The target was an HTH tetR-type domain-containing protein from Lacticaseibacillus.

Target sequence: MTQMSDLRTRRTLFAIDRTFFNLLKTHDFTDLNVSLICAETHITRSTFYQYYLDLDDWLERIVGRYALEAQSLISCADQASAADLSALVAKFQENHDAVLMLFKIHHPAGDLQAELVKLFATAFAPLVQQDDYLAQLYAQAAVVSVSWQLQHPKDLRQQPLTSVVQALCDQA

Starting minibinder, 77 residues: MNREELEAFFMELPKSPEYERILDRVTERMIEYAEENGIEGVENMSREEMMAIFREVAPEKDEEFYEGLYVLYQMIL

Predicted starting complex, target first:
Amino acid sequence: MTQMSDLRTRRTLFAIDRTFFNLLKTHDFTDLNVSLICAETHITRSTFYQYYLDLDDWLERIVGRYALEAQSLISCADQASAADLSALVAKFQENHDAVLMLFKIHHPAGDLQAELVKLFATAFAPLVQQDDYLAQLYAQAAVVSVSWQLQHPKDLRQQPLTSVVQALCDQA
Amino acid sequence: MNREELEAFFMELPKSPEYERILDRVTERMIEYAEENGIEGVENMSREEMMAIFREVAPEKDEEFYEGLYVLYQMIL
């Protein structure tokens, strides 16, 4: 019984996500409203509210999902490195368009780039002896690198950023 | 289908209420089928069982359409 109702739920949630991302191709997040989402998804407002309080709730959850995936890939050990960046880029490439759209959203309910900065700063803090300034600097560089590689998959510079991060860790 | 073909297929779905009705009927029929046959979860349905349901629900479509549905449900599951 519960497994069968899971399919209806999964189908509805998938349709809602698809509608959001399709609309984000031509709208800013702040231009969206529940009525538009429901019309485009072909669901009632009551069905939407079964899953989400509002659009901010959707944004918080979708950003949280990608942030959680990134967290699972980022080592907190002293081996945090270029391998972690490469794994994250590879994972984000599976949902390339969605990730790039979320990278453009800077909203109180959700900001994927800001979440990645927090994750990298935490991972880098041990490497820089808990120097907050250096941890933030390296975290920003890592997020820039991820964003650049997603937008420029053929750029031959992919390796140099890992070398730059290593050099900063050695003698900043 | 590769990822780009899947994305193109999904771009067609919002433009067709017929497609949305087919998806709803397929979802409900898969649930009924699993209950009728004692299958504990939809993920345990075989490809052949799924394809048979697609043909039952939308007999006017072709095998290429059914292949698209199969891939879509692998993503949903």
């Amino acid at each position: 019984m519960t497994q069968m109702s899971d399919l209806r739920t999964r189908r509805t949630l998938f349709a809602i996500d698809r509608t959001f991302f399709n609309l984000l191709k031509t709208h800013d997040f702040t231009d969206l409203n529940v009525s538009l989402i429901c019309a485009e998804t072909h669901i009632t407002r009551s069905t939407f509210y079964q899953y989400y309080l509002d659009l901010d709730d959707w944004l918080e959850r979708i950003v949280g999902r990608y942030a959680l995936e990134a967290q699972s890939l980022i080592s907190c050990a002293d081996q945090a490195s270029a391998a972690d960046l490469s794994a994250l880029v590879a994972k984000f490439q599976e949902n390339h368009d969605a990730v790039l759209m979320l990278f453009k959203i800077h909203h109180p309910a959700g900001d994927l780039q800001a979440e990645l900065v927090k994750l990298f700063a935490t991972a880098f803090a041990p490497l820089v002896q808990q120097d907050d300034y250096l941890a933030q600097l390296y975290a920003q560089a890592a997020v820039v690198s991820v964003s650049w590689q997603l937008q420029h998959p053929k750029d031959l510079r992919q390796q140099p950023l890992t070398s730059v991060v290593q050099a900063l860790c050695d003698q900043a | 289908m590769n990822r780009e073909e899947l994305e193109a297929f999904f771009m067609e779905l919002p433009k067709s209420p017929e497609y949305e009705r087919i998806l709803d009927r397929v979802t409900e029929r898969m649930i009924e089928y699993a209950e009728e046959n004692g299958i504990e979860g939809v993920e345990n349905m075989s490809r052949e069982e799924m394809m048979a349901i697609f043909r039952e629900v939308a007999p006017e479509k072709d095998e290429e359409f059914y292949e698209g549905l199969y891939v879509l449900y692998q993503m949903i599951l």

All structures and binding outcomes described here were computed predictions, not measurements.

## Step 1: K15R, E35K, L72Y, M75R

The starting design, the first parent, had no reliable placement on the target. It received K15R in helix 1, E35K in helix 2, and L72Y and M75R in helix 4. The variant's predicted affinity came out far ahead, and it became the parent.

R15 formed a salt bridge with target E40 and lay against target H42. Y72 rested on target R11 and F14, and R75 also met F14, despite the like charge of target R18 nearby. K35 made no lasting contact. Charge pairing and cover for an aromatic ring plausibly anchored the binder, but no single substitution could be credited.

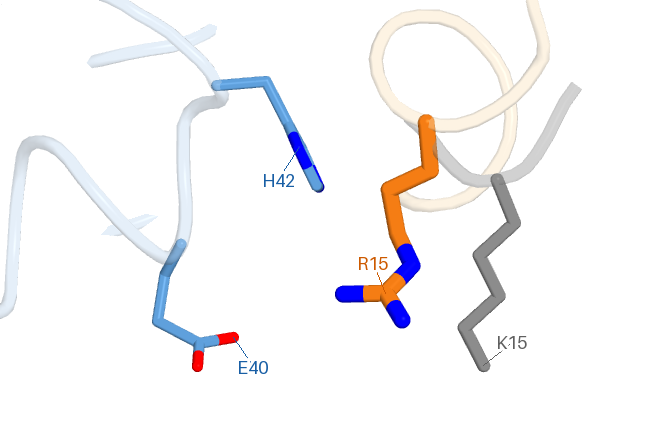
K15R beside target E40 and H42, with the old binder overlaid on the new pose (old side chain gray, new orange, target residues blue). Only one of the repeated predictions is pictured each time, with dashes for its possible hydrogen bonds; the discussion ignores those that don't recur across predictions.

## Step 2: L23A, I39Y

L23A shortened a helix 2 leucine that packed against target R11 and made a backbone hydrogen bond to it. I39Y replaced a loop residue with no stable contact. In this binder, the pair sharply reduced predicted binding.

A23 only grazed target R11, and Y39 only grazed target M1. Alanine was probably too short to cover the hydrocarbon stem of the arginine.

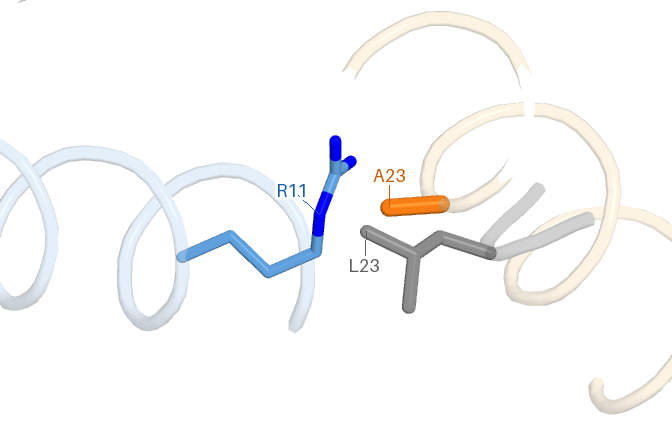
L23A beside target R11.

## Step 3: I39Y, E43K

I39Y was next paired with E43K, at another loop position lacking a steady partner. The binder bearing both was predicted to underperform the parent by a wide margin.

It had no dependable pose, and the parent's contacts did not explain why.

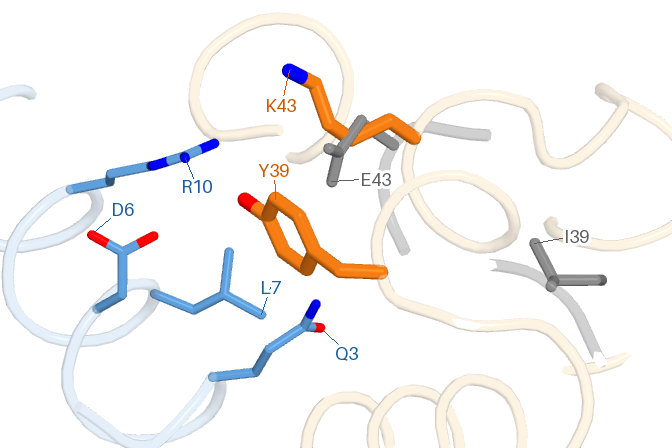
I39Y and E43K, overlaid on the parent's pose, near target Q3, D6, L7 and R10.

## Step 4: R15T, G41T

R15T removed the helix 1 arginine that engaged target E40 and H42, and G41T replaced a loop glycine with no regular contact. Set against the parent, the variant's modelled affinity came out behind.

T15 merely brushed target H42, while T41 met target M1. The pose shifted, breaking the salt bridges from binder E7 to target R18 and from binder D24 to target R8. New contacts, including a bridge from binder E28 to R8, apparently did not make up for these and the lost R15 bridge.

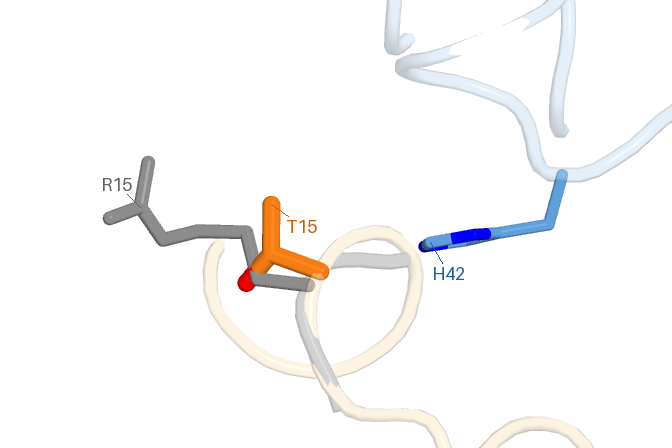
R15T near target H42, with the old binder overlaid on the new pose.

## Step 5: F10I, T27V, R75S, L77Y

F10I in helix 1 and R75S in helix 4 altered two residues lying on target F14. T27V changed a helix 2 contact with target M4 and L7. L77Y replaced the terminal leucine, which touched target L7 and made a backbone hydrogen bond to target R10. Together they greatly weakened computed binding.

No clear binding mode emerged. Stripping cover from target F14 was one possible cause.

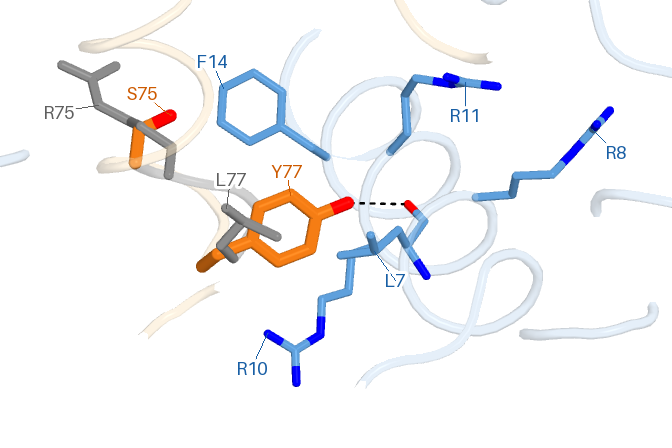
L77Y and R75S with target L7, R8, R10, R11 and F14.

## Step 6: E7G, R15N, I31M, V42Y

In helix 1, E7G and R15N replaced the salt-bridge partners of target R18 and E40. I31M changed a helix 2 residue resting on target Q3 and M4, and V42Y a loop residue skimming target L7. The resulting binder fell far short of the parent in the prediction.

Its placement was uncertain, perhaps because both charge pairs were gone and glycine tends to destabilize helices.

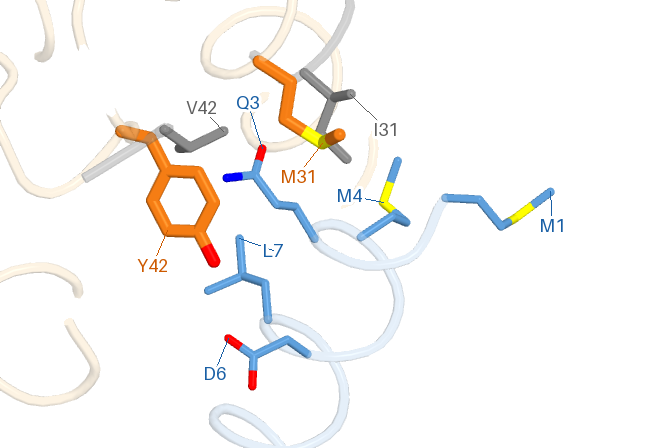
I31M and V42Y with target M1, Q3, M4, D6 and L7.

## Step 7: F10N, P14S, D24S, L77F

F10N and P14S changed helix 1, where F10 lay on target F14 and P14 grazed target T41 and H42. D24S removed a helix 2 acid bridging target R8 and R11, and L77F altered the terminus beside target L7 and R10. Expected affinity came out far behind the parent's.

The variant could not be placed reliably. Losing both an aromatic contact and a partner for two arginines offered a likely explanation.

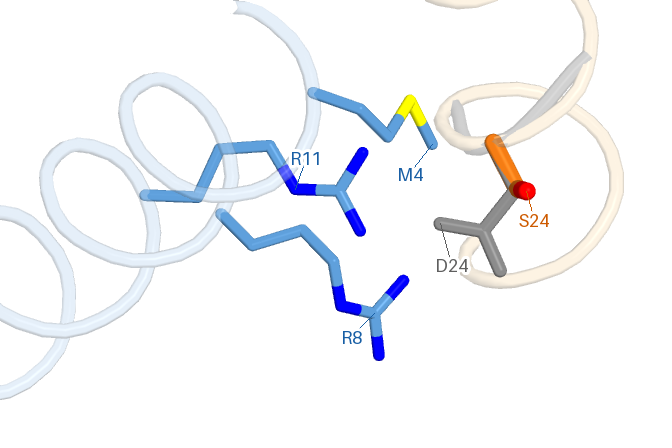
D24S, overlaid on the parent's pose, near target M4, R8 and R11.

## Step 8: R3S, I39Y

R3S in helix 1 accompanied I39Y in the loop; neither old residue held a steady contact. In this binder, the pair boosted predicted binding, and both were carried forward.

Neither new residue engaged the target steadily, but binder F10 gained packing on target R18, and binder V42 a backbone hydrogen bond to target T2. The benefit seemed indirect, possibly helped by less positive charge facing an arginine-rich surface. Since Y39 was tolerated here, L23A and E43K became the likelier culprits in steps 2 and 3.

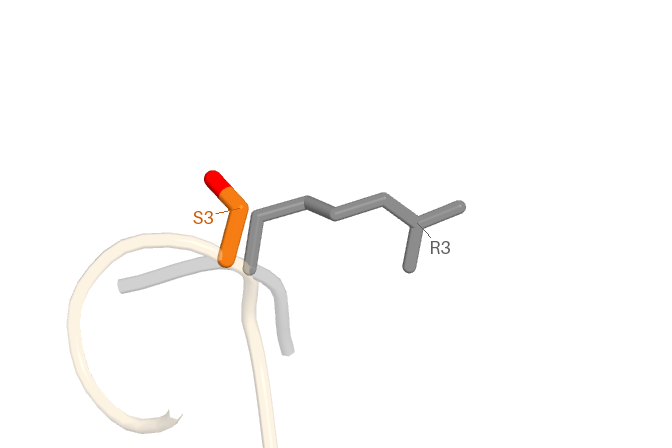
R3S, with no target residue close enough to draw.

## Step 9: F10H, E20K

F10H changed the helix 1 ring lying on target F14 and R18, while E20K reversed a helix 2 charge at the fringe of target R11. The binder bearing them was predicted to underperform the parent severely.

It found no settled pose. Histidine may have been too polar for that patch, and lysine may have repelled the target's arginines.

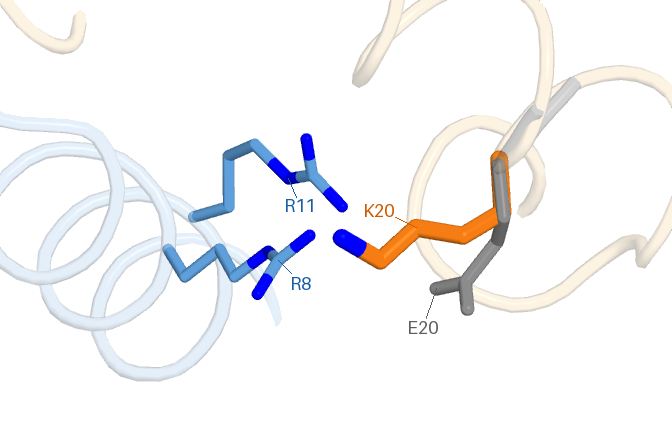
E20K, overlaid on the parent's pose, near target R8 and R11.

## Step 10: P14M, L23T, E43L, R75K

P14M (helix 1) and L23T (helix 2) replaced residues packed against target A15 and R11, respectively. E43L changed a loop residue grazing target T2. R75K replaced the helix 4 arginine that lay on target F14 and hydrogen-bonded to target N95. The variant's computed affinity trailed far behind the parent's.

M14 reached target A15 and R18, T23 hydrogen-bonded to target R11, and L43 brushed target R10. K75 kept target F14 but lost N95. Packing also disappeared between binder F10, M11 and T27 and target R18, T19 and M4, respectively, which probably outweighed the gains.

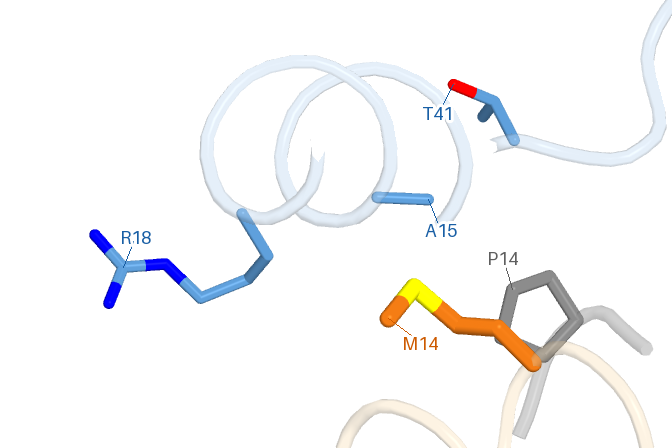
P14M with target A15, R18 and T41.

## Step 11: L23M, E40M

L23M changed the helix 2 leucine on target R11, and E40M replaced the binder's own E40, a loop residue in faint contact with target M1. The two substitutions strongly reduced modelled binding.

No trustworthy pose remained. A more flexible side chain at position 23 or the loss of negative charge could have contributed.

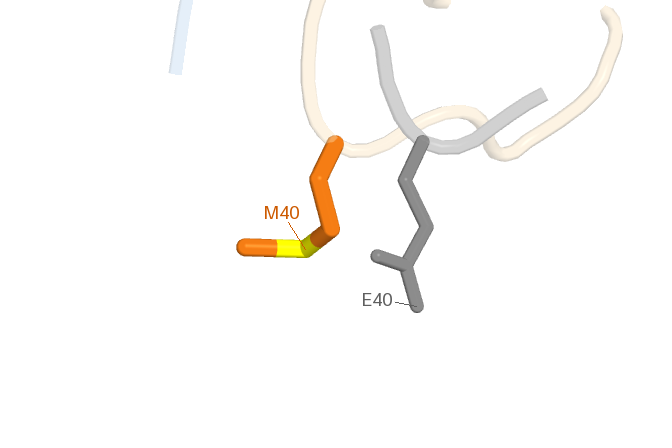
Binder E40M, with no target residue close enough to draw.

## Step 12: T27V, L77W

T27V removed a hydroxyl from the helix 2 residue on target M4 and L7. L77W enlarged the terminal residue, which had a backbone hydrogen bond to target R10. This binder performed far below the parent in the prediction.

V27 kept both contacts, and W77 and binder I31 met target L7, but the bond to R10 was gone. Extra hydrophobic contact apparently could not replace the polar features lost.

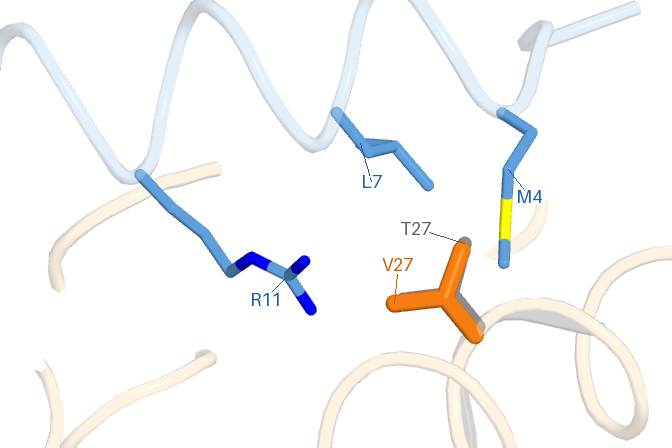
T27V with target M4, L7 and R11.

## Step 13: L23W, T27I

L23W and T27I enlarged two helix 2 residues, the first lying on target R11 and the second on target M4 and L7. Set against the parent, predicted affinity came out far behind.

W23 spread across target L7, R8 and R11, and I27 kept the old contacts. However, binder I31, V42 and Y72 lost interactions with target Q3, T2 and R11, respectively, suggesting that the bulk displaced its neighbors.

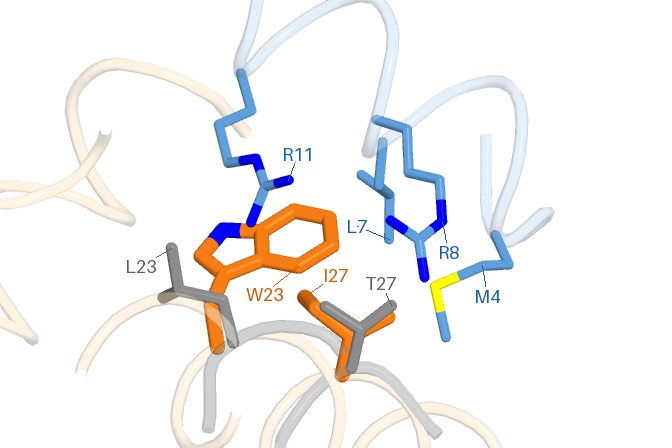
L23W and T27I with target M4, L7, R8 and R11.

## Step 14: E7Q, E40K, E43I, L77Y

E7Q neutralized the helix 1 partner of target R18. E40K and E43I replaced loop acids grazing target M1 and T2, and L77Y changed the terminus bonded to target R10. In this binder, the set greatly lowered expected binding.

Q7 and I43 held no steady contact, K40 skimmed target Q3, and Y77 kept the backbone bond while packing against target L7 and R10. The binder shifted, gaining a bridge from its E20 to target R18 but pulling F10 and M11 off that arginine. Removing three acids probably spoiled the charge match.

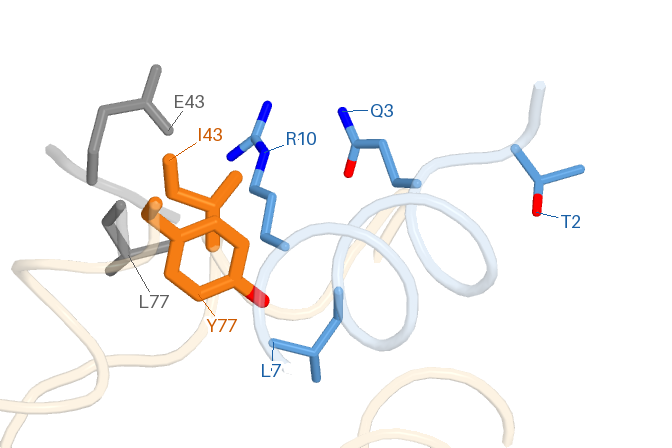
L77Y and E43I with target T2, Q3, L7 and R10.

## Step 15: F10V, P14M, E28Y, E43D

In helix 1, F10V replaced the ring on target F14 and R18, and P14M the proline on target A15. E28Y (helix 2) and E43D (loop) changed residues lightly touching target M4 and T2. The binder bearing all four was modelled as much weaker than the parent.

V10 retained only target F14, M14 stayed on target A15, Y28 remained marginal and D43 had no stable partner. Binder M11 lost target R18, T19 and N22, so helix 1 likely loosened despite added contacts along helix 2.

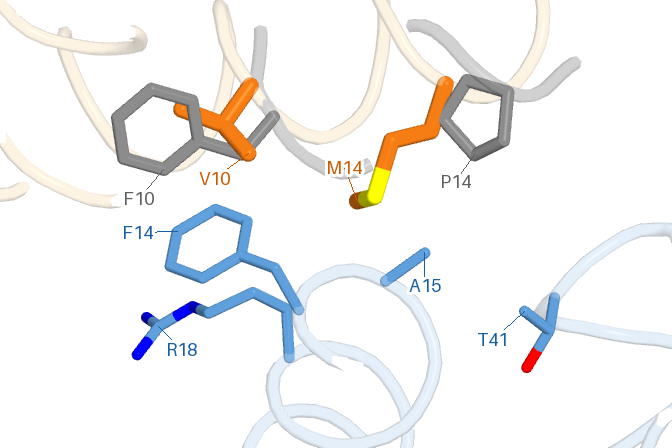
P14M and F10V with target F14, A15, R18 and T41.

## Step 16: E20Q, T27D

Both substitutions lay in helix 2: E20Q neutralized an acid grazing target R11, and T27D put one at the position packed against target M4 and L7. The variant's predicted affinity came out ahead of the parent's, and both were kept.

D27 preserved the packing and added a salt bridge to target R11, while Q20 remained peripheral and binder I31 gained target L7. The negative charge seemed better placed at position 27, although neither substitution was tested alone.

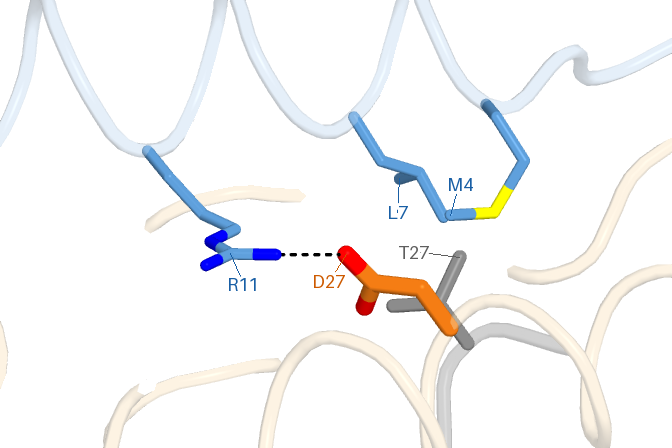
T27D with target M4, L7 and R11.

## The design and its interface

The best design came from step 16 and carried R3S, K15R, E20Q, T27D, E35K, I39Y, L72Y and M75R. It had a confidently modelled interface and was predicted to bind far better than the start.

Final sequence: MNSEELEAFFMELPRSPEYQRILDRVDERMIEYAKENGYEGVENMSREEMMAIFREVAPEKDEEFYEGLYVYYQRIL

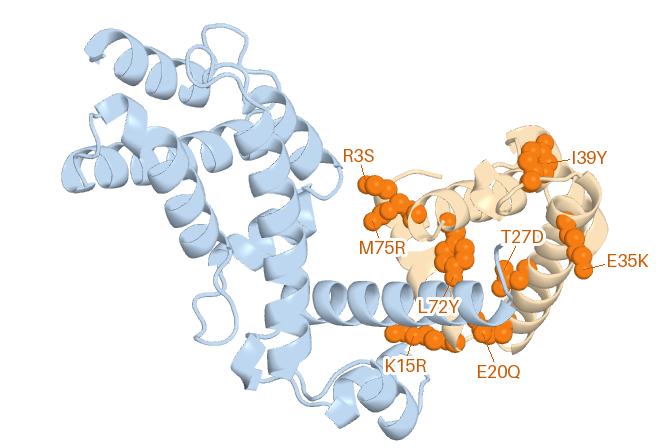
The final complex, with the target pale blue, the binder pale orange and side chains that differ from the start as orange spheres.

The predictions favored acids facing the target's arginines: binder E7 for R18, D24 for R8 and R11, and D27 for R11. The reverse pairing suited position 15, where a long, positive arginine reached target E40 and H42.

They also favored covering target F14 with the binder's aromatic F10 and Y72, alongside R75 and I76. Moderately sized nonpolar side chains supplied further packing: M11 on target R18, T19 and N22, P14 on target A15, L23 on target R11, and I31 on the target's N-terminal segment. Backbone hydrogen bonds joined binder V42 to target T2, and binder I76 and L77 to target R10.

The predictions disfavored variants that replaced binder F10, L23 or R75, removed salt-bridge partners, made position 27 purely hydrophobic, or put an aromatic residue at position 77. These substitutions always came in combination, so each warning remained an inference.